The target is a HicB-like antitoxin domain-containing protein from Alphaproteobacteria.

Target sequence: MPDVTYYVALPFLIDEDGSPVAGAAEECQTSAAALRRAEMLAHGAGHIGAVAFSRSGDPLTGEFGDAKLLRTFGRVPPDLSAL

Starting minibinder: SLTKAERKLYEKRKRYLKKELDAMEEEMRKYGKKMSSARELKLAMDIAFYSIMYEMHKRLLKQ

Structure prediction before any mutation:
Amino acid sequence: MPDVTYYVALPFLIDEDGSPVAGAAEECQTSAAALRRAEMLAHGAGHIGAVAFSRSGDPLTGEFGDAKLLRTFGRVPPDLSAL
Amino acid sequence: SLTKAERKLYEKRKRYLKKELDAMEEEMRKYGKKMSSARELKLAMDIAFYSIMYEMHKRLLKQ
């Protein structure tokens, strides 16, 4: 039963209260692509940060493991000390 | 192309994914500012992934 791994780049914005909120996720084809895209997204207009993560599982059964955080860029929810 | 069994499975899973997304997005809307930063990040990653899976199932079912 081979697992499939999906790679995601997810940017974060600032809402009207100054809190980070997730933006539009992008699927990437490799871990390297997700890392490059998340880094690029973190510096995009209106974005304050991004994460690259992967998730592995069986798309036929719909059973996936937890997200594996590859790397964060800039400001994301766990980094609330940044100004 | 999808078999009849695959189509039934993907339709069922698409509905499941939509239900979970609606619940998770509501949780984020209602409790996002109250939850820990680590939980908020985990929920955001879950929403992102389920959204990608939901859209993938929609595409597969249009074949």
């Amino acid at each position: 039963m081979p697992d499939v791994t999906y790679y995601v780049a997810l940017p974060f914005l600032i809402d009207e209260d100054g809190s980070p909120v997730a933006g539009a996720a992008e699927e990437c084809q490799t871990s390297a692509a997700a890392l490059r895209r998340a880094e690029m997204l973190a510096h995009g207009a209106g974005h304050i940060g991004a994460v690259a993560f992967s998730r592995s599982g069986d798309p036929l059964t719909g059973e996936f493991g937890d997200a594996k955080l590859l790397r964060t860029f800039g400001r994301v929810p766990p980094d609330l000390s940044a100004l | 192309s999808l078999t009849k069994a695959e189509r039934k499975l993907y339709e069922k899973r698409k509905r499941y994914l939509k239900k979970e997304l609606d619940a998770m997005e509501e949780e984020m809307r209602k409790y996002g500012k109250k939850m820990s930063s680590a939980r908020e990040l985990k929920l955001a990653m879950d929403i992102a992934f389920y959204s990608i899976m939901y859209e993938m199932h929609k595409r597969l079912l249009k074949q």

All structures and binding effects described here are predicted by computation, not measured at the bench.

## Variant 1

What does L17Y+E40Q+F49L do to the starting design? Binder Leu17 has no steady partner, Glu40 rests on target Pro77, and Phe49 lies against target Tyr6, Arg55 and Phe64.

Prediction: The variant ranks higher and becomes the running best. Tyr17 hydrogen-bonds to the target backbone at Pro59 and Gly62 and meets Phe64. Leu49 keeps target Arg55 and Phe64, while Gln40 only grazes Pro77. Tyrosine's reach and hydroxyl group may explain the gain, though no replacement is tested alone.

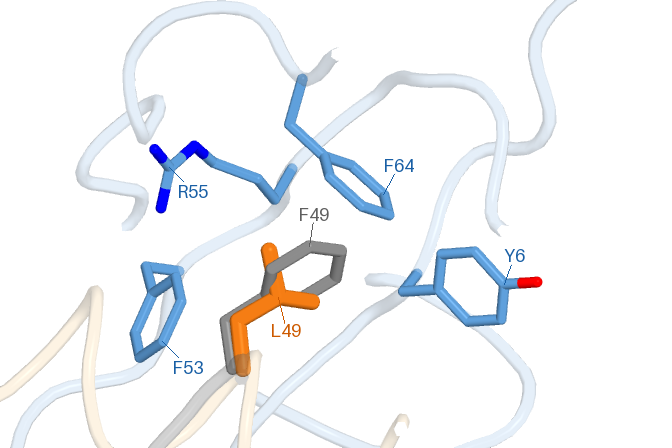
F49L beside target Tyr6, Arg55 and Phe64, with the old side chain gray, the new one orange and the target's residues blue. The close-ups each come from a single predicted structure, whose polar contacts are dashed; some don't hold up in repeat predictions, and the text doesn't count them.

## Variant 2

Binder Tyr10 touches target Leu60, Ala48 sits against target Leu10 and Phe53, and Leu49 meets target Arg55 and Phe64. How does Y10V+A48G+L49Y fare?

Prediction: It ranks far lower than the running best, and the binder cannot be placed reliably. Glycine may loosen the helix and remove a useful methyl group, but there are no contacts to check this against.

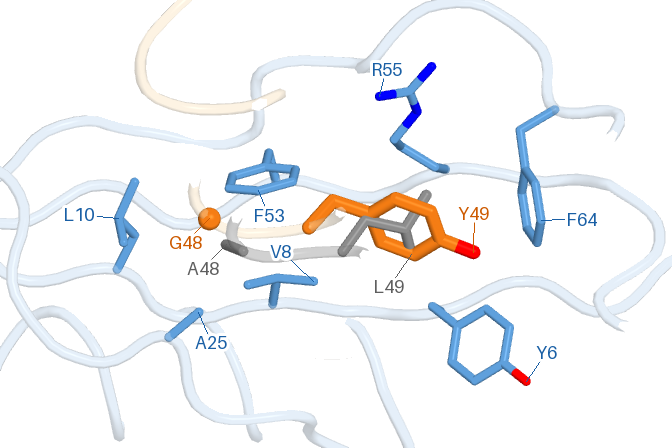
L49Y and A48G with target Leu10, Phe53, Arg55 and Phe64.

## Variant 3

What follows from A38I+L49K, given that binder Ala38 just brushes target Pro78 and Leu49 leans on target Arg55 and Phe64?

Prediction: The pair is expected to hurt badly, and no trustworthy arrangement of the complex emerges. One possible cause is the positive lysine arriving beside the target's positive Arg55.

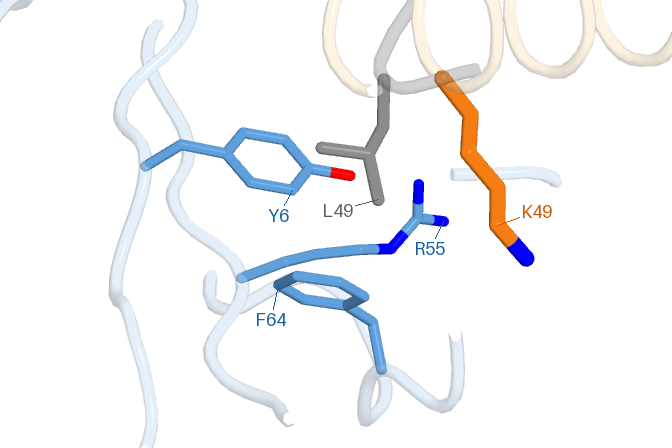
L49K with target Tyr6, Arg55 and Phe64.

## Variant 4

Binder Lys33 forms a salt bridge with target Asp17, Leu41 nestles against target Phe12, Pro77 and Pro78, and Leu49 touches target Arg55 and Phe64. Where does K33A+L41I+L49V rank?

Prediction: Far below the running best. Ala33 loses the salt bridge, and Ile41 touches target Pro77 and Leu80, while Val49 keeps the same partners. Neither position 41 nor binder Ala44 now covers target Phe12, so the cost may come from losing both a charge pair and nonpolar packing.

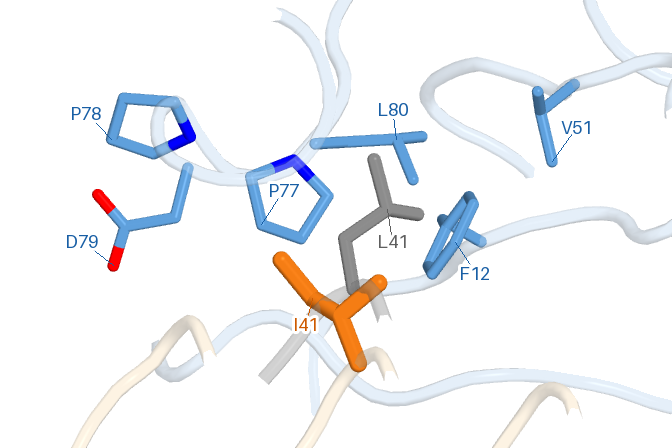
L41I with target Phe12, Pro77, Pro78 and Leu80.

## Variant 5

A48L+L49K alters neighbors on the binder's second helix, where Ala48 faces target Leu10 and Phe53 and Leu49 faces Arg55 and Phe64. What is the effect?

Prediction: The replacements are predicted to diminish binding sharply. The binder shifts, taking Leu48 to target Val8 and Ala25, while Lys49 hydrogen-bonds to the backbone of target Gly62. Binder Lys33 loses its salt bridge. Leucine may be too large for alanine's space, and lysine may be avoiding target Arg55.

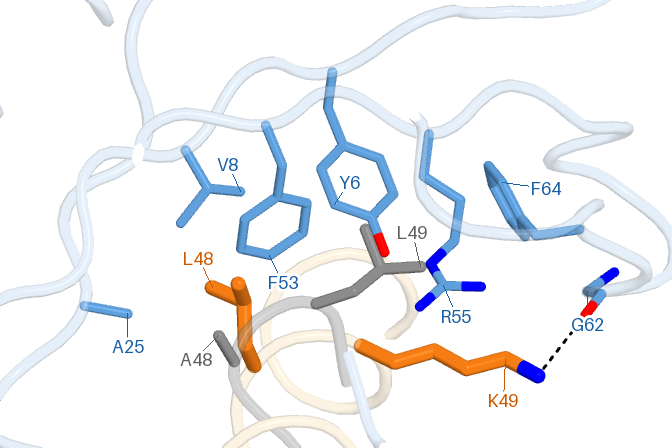
A48L and L49K with target Val8, Ala25, Arg55 and Gly62.

## Variant 6

Binder Ser37 lies on target Pro77 and Pro78, Ala38 skims Pro78, and Ile52 contacts target Val8 and Glu27. Does S37K+A38V+I52T help or hurt?

Prediction: It is expected to hurt greatly. Lys37 hardly reaches the prolines, Val38 has no lasting contact, and Thr52 loses target Val8. Binder Ala44 also leaves target Phe12. A new salt bridge from binder Arg59 to target Glu27 apparently cannot repay the lost packing.

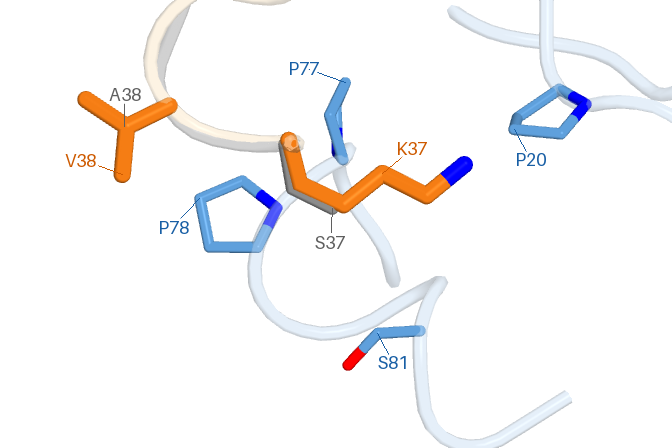
S37K and A38V with target Pro77 and Pro78.

## Variant 7

How does Q40R+L49F+M53L compare with the running best? Binder Gln40 grazes target Pro77, Leu49 meets target Arg55 and Phe64, and Met53 spans target Tyr6, Pro59 and Phe64.

Prediction: It is far inferior by the score. Phe49 adds target Tyr6, but Leu53 keeps only Phe64 and Arg40 finds no stable partner. Binder Tyr17 stops packing against target Pro59 and Gly62, and binder Tyr50 loses a hydrogen bond to Gly62. A looser hold on that loop may contribute.

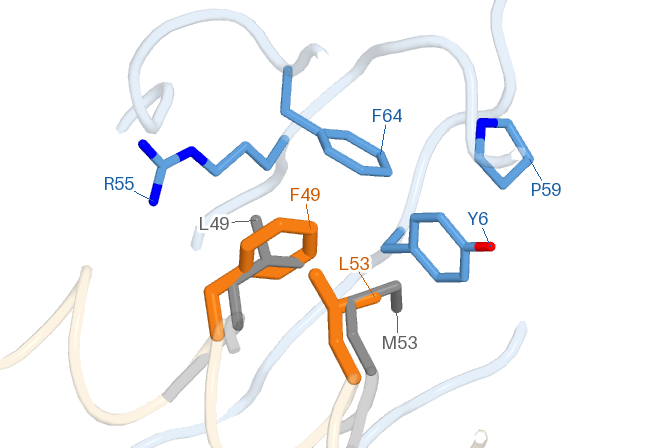
L49F and M53L with target Tyr6, Arg55, Pro59 and Phe64.

## Variant 8

Binder Arg13 hydrogen-bonds to the target backbone at Leu60 and Thr61, while His57 makes only faint contact with target Pro59 and Leu60. What does R13M+H57F bring?

Prediction: The pair is predicted to boost binding and is carried forward into the running best. Met13 lies against target Leu60 and Thr61, and Phe57 against Pro59 and Leu60. Covering this loop with nonpolar side chains seems to outweigh losing arginine's hydrogen bonds and the one from binder Tyr17 to target Gly62. Either replacement, or both, could be responsible.

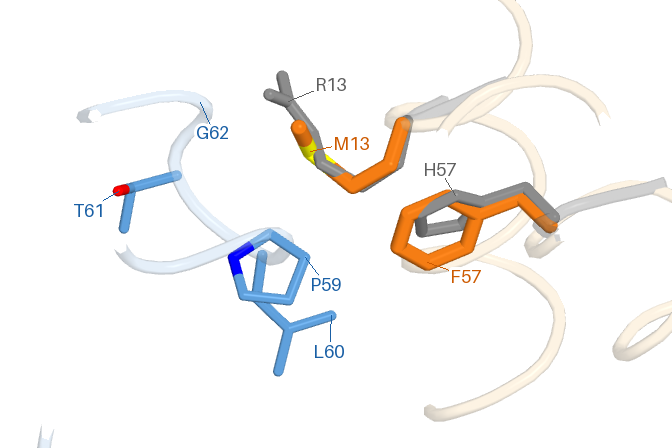
R13M and H57F with target Pro59, Leu60, Thr61 and Gly62.

## Variant 9

Binder Met13 covers target Leu60 and Thr61, and Tyr17 engages target Pro59, Gly62 and Phe64. Binder Lys33 now pairs with both Asp15 and Asp17 of the target. What happens with M13F+Y17N+K33R?

Prediction: This variant ranks much lower. Arg33 preserves both salt bridges, but Phe13 touches only target Leu60, and Asn17 loses all of tyrosine's steady contacts. Asparagine is probably too short to reach the loop, which also loses contacts from binder Leu9 and Phe57.

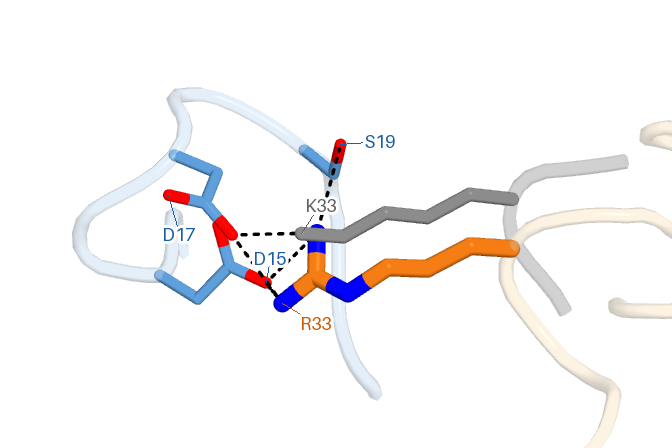
K33R with target Asp15, Asp17 and Ser19.

## Variant 10

Where does A38N+A48L+L49D land? Binder Ala38 lightly touches target Pro78, Ala48 fits against target Leu10 and Phe53, and Leu49 against Arg55 and Phe64.

Prediction: It ranks lower than the running best. Asp49 forms a salt bridge with target Arg55 and a hydrogen bond with Tyr6, and Asn38 meets target Ala82. However, the binder shifts, with Leu48 abandoning alanine's partners for target Tyr6. Both variants carrying Leu48 move the binder, which suggests crowding there.

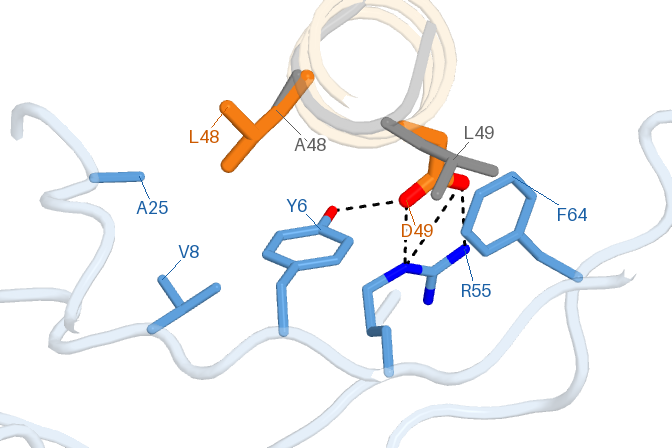
L49D and A48L with target Tyr6, Arg55 and Phe64, the old binder overlaid on the new pose.

## Variant 11

Binder Met53 touches target Tyr6, Pro59 and Phe64, and binder Met56 shares Pro59. What does M53L+M56Q change?

Prediction: The rank is about level, and the running best stays. Both positions release target Pro59, but Leu53 retains Tyr6 and Phe64, and Gln56 hydrogen-bonds to Tyr6. The gains and losses appear to cancel.

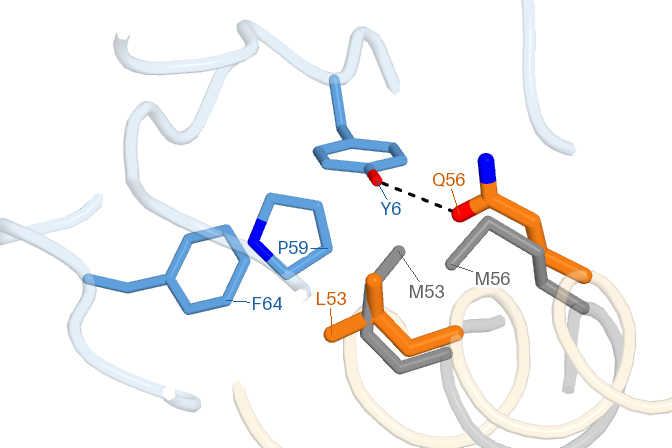
M53L and M56Q with target Tyr6, Pro59 and Phe64.

## Variant 12

How does the design respond to S37T+D46P+M56L? Binder Ser37 rests on target Pro77 and Pro78, Asp46 forms a salt bridge with target Arg55, and Met56 touches target Pro59.

Prediction: Binding is expected to diminish greatly. Pro46 loses the salt bridge, Thr37 only brushes target Pro20, and Leu56 keeps Pro59. Besides removing a charge, proline lacks the backbone hydrogen that a helix relies on, so it may distort the binder's second helix.

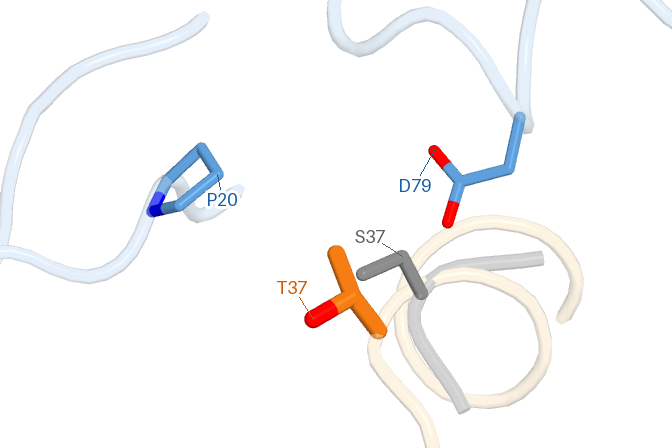
S37T with target Pro20 and Asp79, the old binder overlaid on the new pose.

## Variant 13

Binder Lys33 bridges target Asp15 and Asp17 and touches Ser19, while Phe57 covers target Pro59 and Leu60. What comes of K33Q+F57K?

Prediction: By the score, the result is far inferior. Gln33 trades the salt bridges for a hydrogen bond to target Ser19, and Lys57 holds no steady contact. Removing charge from an acidic site and adding it at a nonpolar one could both be costly.

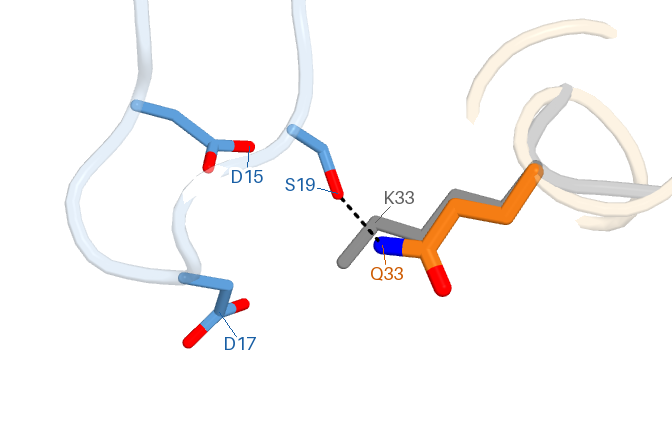
K33Q with target Asp15, Asp17 and Ser19.

## Variant 14

What about L41D+D46N+A48M? Binder Leu41 contacts target Phe12 and Pro77, Asp46 pairs with target Arg55, and Ala48 sits on target Leu10 and Phe53.

Prediction: The variant ranks far lower, and the binder's position is left uncertain. A charge against a nonpolar patch, a missing salt bridge and extra bulk at position 48 are all plausible causes that cannot be separated here.

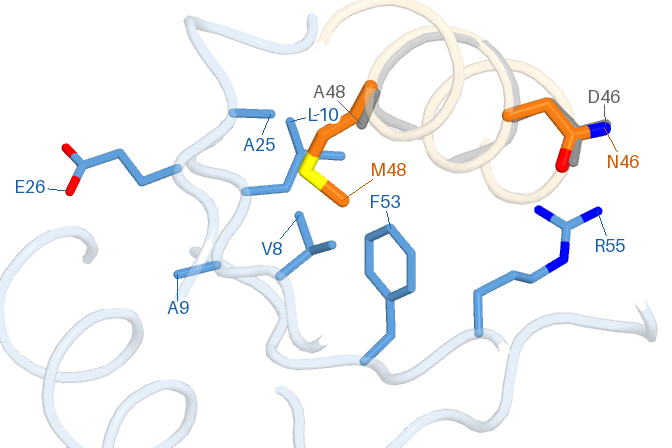
A48M and D46N with target Leu10, Phe53 and Arg55, the variant overlaid on the earlier pose.

## Variant 15

Binder Ser37 meets target Pro77 and Pro78, and Ile52 meets target Val8 and Glu27. How do the larger side chains of S37T+I52F fare?

Prediction: They are expected to hurt. Thr37 keeps both prolines and Phe52 adds target Ala25 and Glu26, yet binder Ala48 loses target Leu10. The ring may prop the helix away from the target's strands, so more contacts need not mean a better fit.

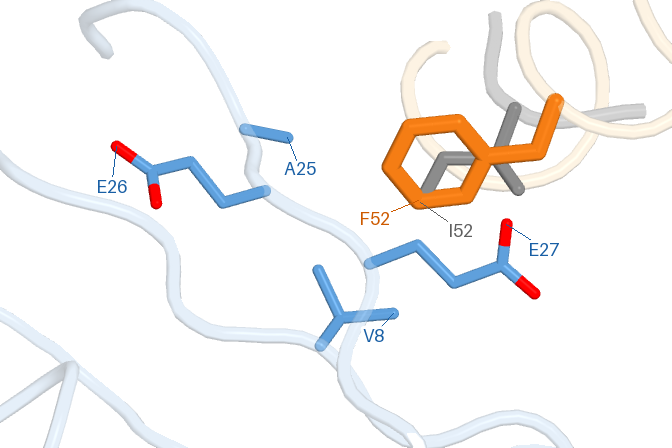
I52F with target Val8, Ala25, Glu26 and Glu27.

## Variant 16

Binder Tyr17 hydrogen-bonds to the backbone of target Pro59 and touches Gly62 and Phe64, while Ala48 faces target Leu10 and Phe53. What does Y17F+A48D do?

Prediction: It falls far below the running best, with no dependable model of the complex. Phenylalanine lacks tyrosine's hydroxyl, and aspartate would press a charge into nonpolar surroundings. Either might account for the drop.

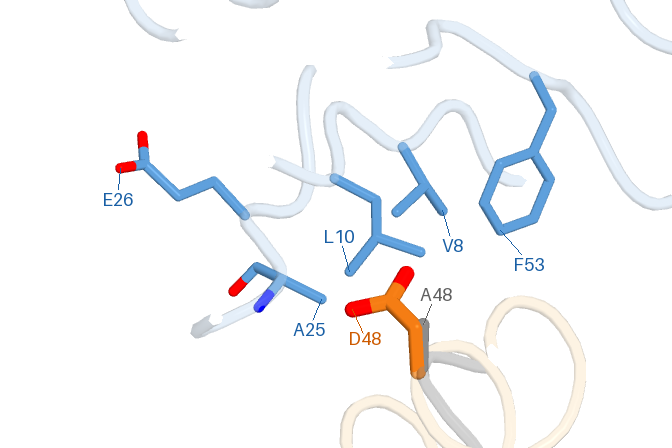
A48D with target Val8, Leu10 and Phe53, the variant overlaid on the earlier pose.

## Variant 17

How does L49F+M53L rank when Gln40 is left in place? Binder Leu49 touches target Arg55 and Phe64, and Met53 touches target Tyr6, Pro59 and Phe64.

Prediction: It roughly ties with the running best and is not kept. Phe49 adds target Tyr6 and Phe53, while Leu53 gives up Pro59. This casts suspicion on Q40R in variant 7, although binder positions 13 and 57 have also changed since then.

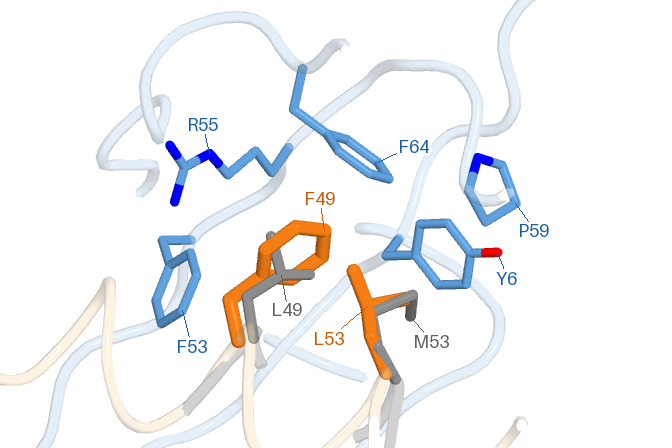
L49F and M53L with target Tyr6, Phe53, Arg55, Pro59 and Phe64.

## What the predictions favor

The overall best is variant 8, which carries R13M+L17Y+E40Q+F49L+H57F. It ranks far higher than the start, and its interface is predicted with confidence.

Final sequence: SLTKAERKLYEKMKRYYKKELDAMEEEMRKYGKKMSSARQLKLAMDIALYSIMYEMFKRLLKQ

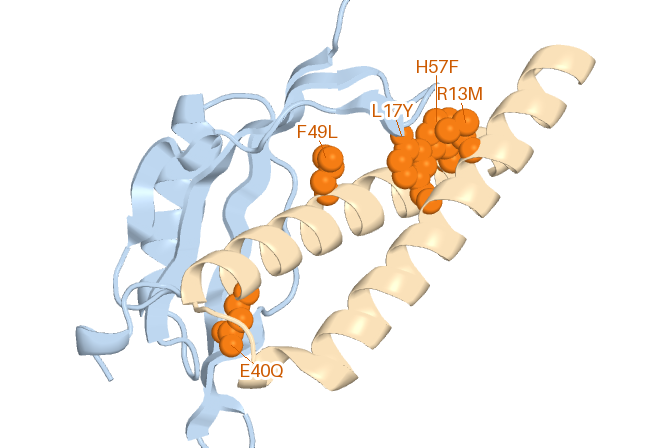
The final complex, with the target pale blue, the binder pale orange and the side chains that differ from the start as orange spheres.

Because the replacements come in groups, preferences at single positions are inferences. Around the target's Pro59 to Gly62 loop, the predictions favor nonpolar cover from binder Met13 and Phe57, with Tyr17 supplying a hydrogen bond to the backbone.

Along the target's strands, they favor closely fitted nonpolar binder residues: Leu41 at target Phe12, a small Ala48 at target Leu10 and Phe53, and Ile52 at target Val8. Near target Phe64, binder Leu49 with Met53 does about as well as Phe49 with Leu53. Charges are favored where they have partners, with binder Lys33 at target Asp15 and Asp17, and binder Asp46 at target Arg55.

The predictions argue against charge at binder positions 41, 48, 49 and 57, proline within the second helix, and giving up those salt bridges. Every variant that replaces Ala48 or Ser37 ranks lower, so they also favor keeping both.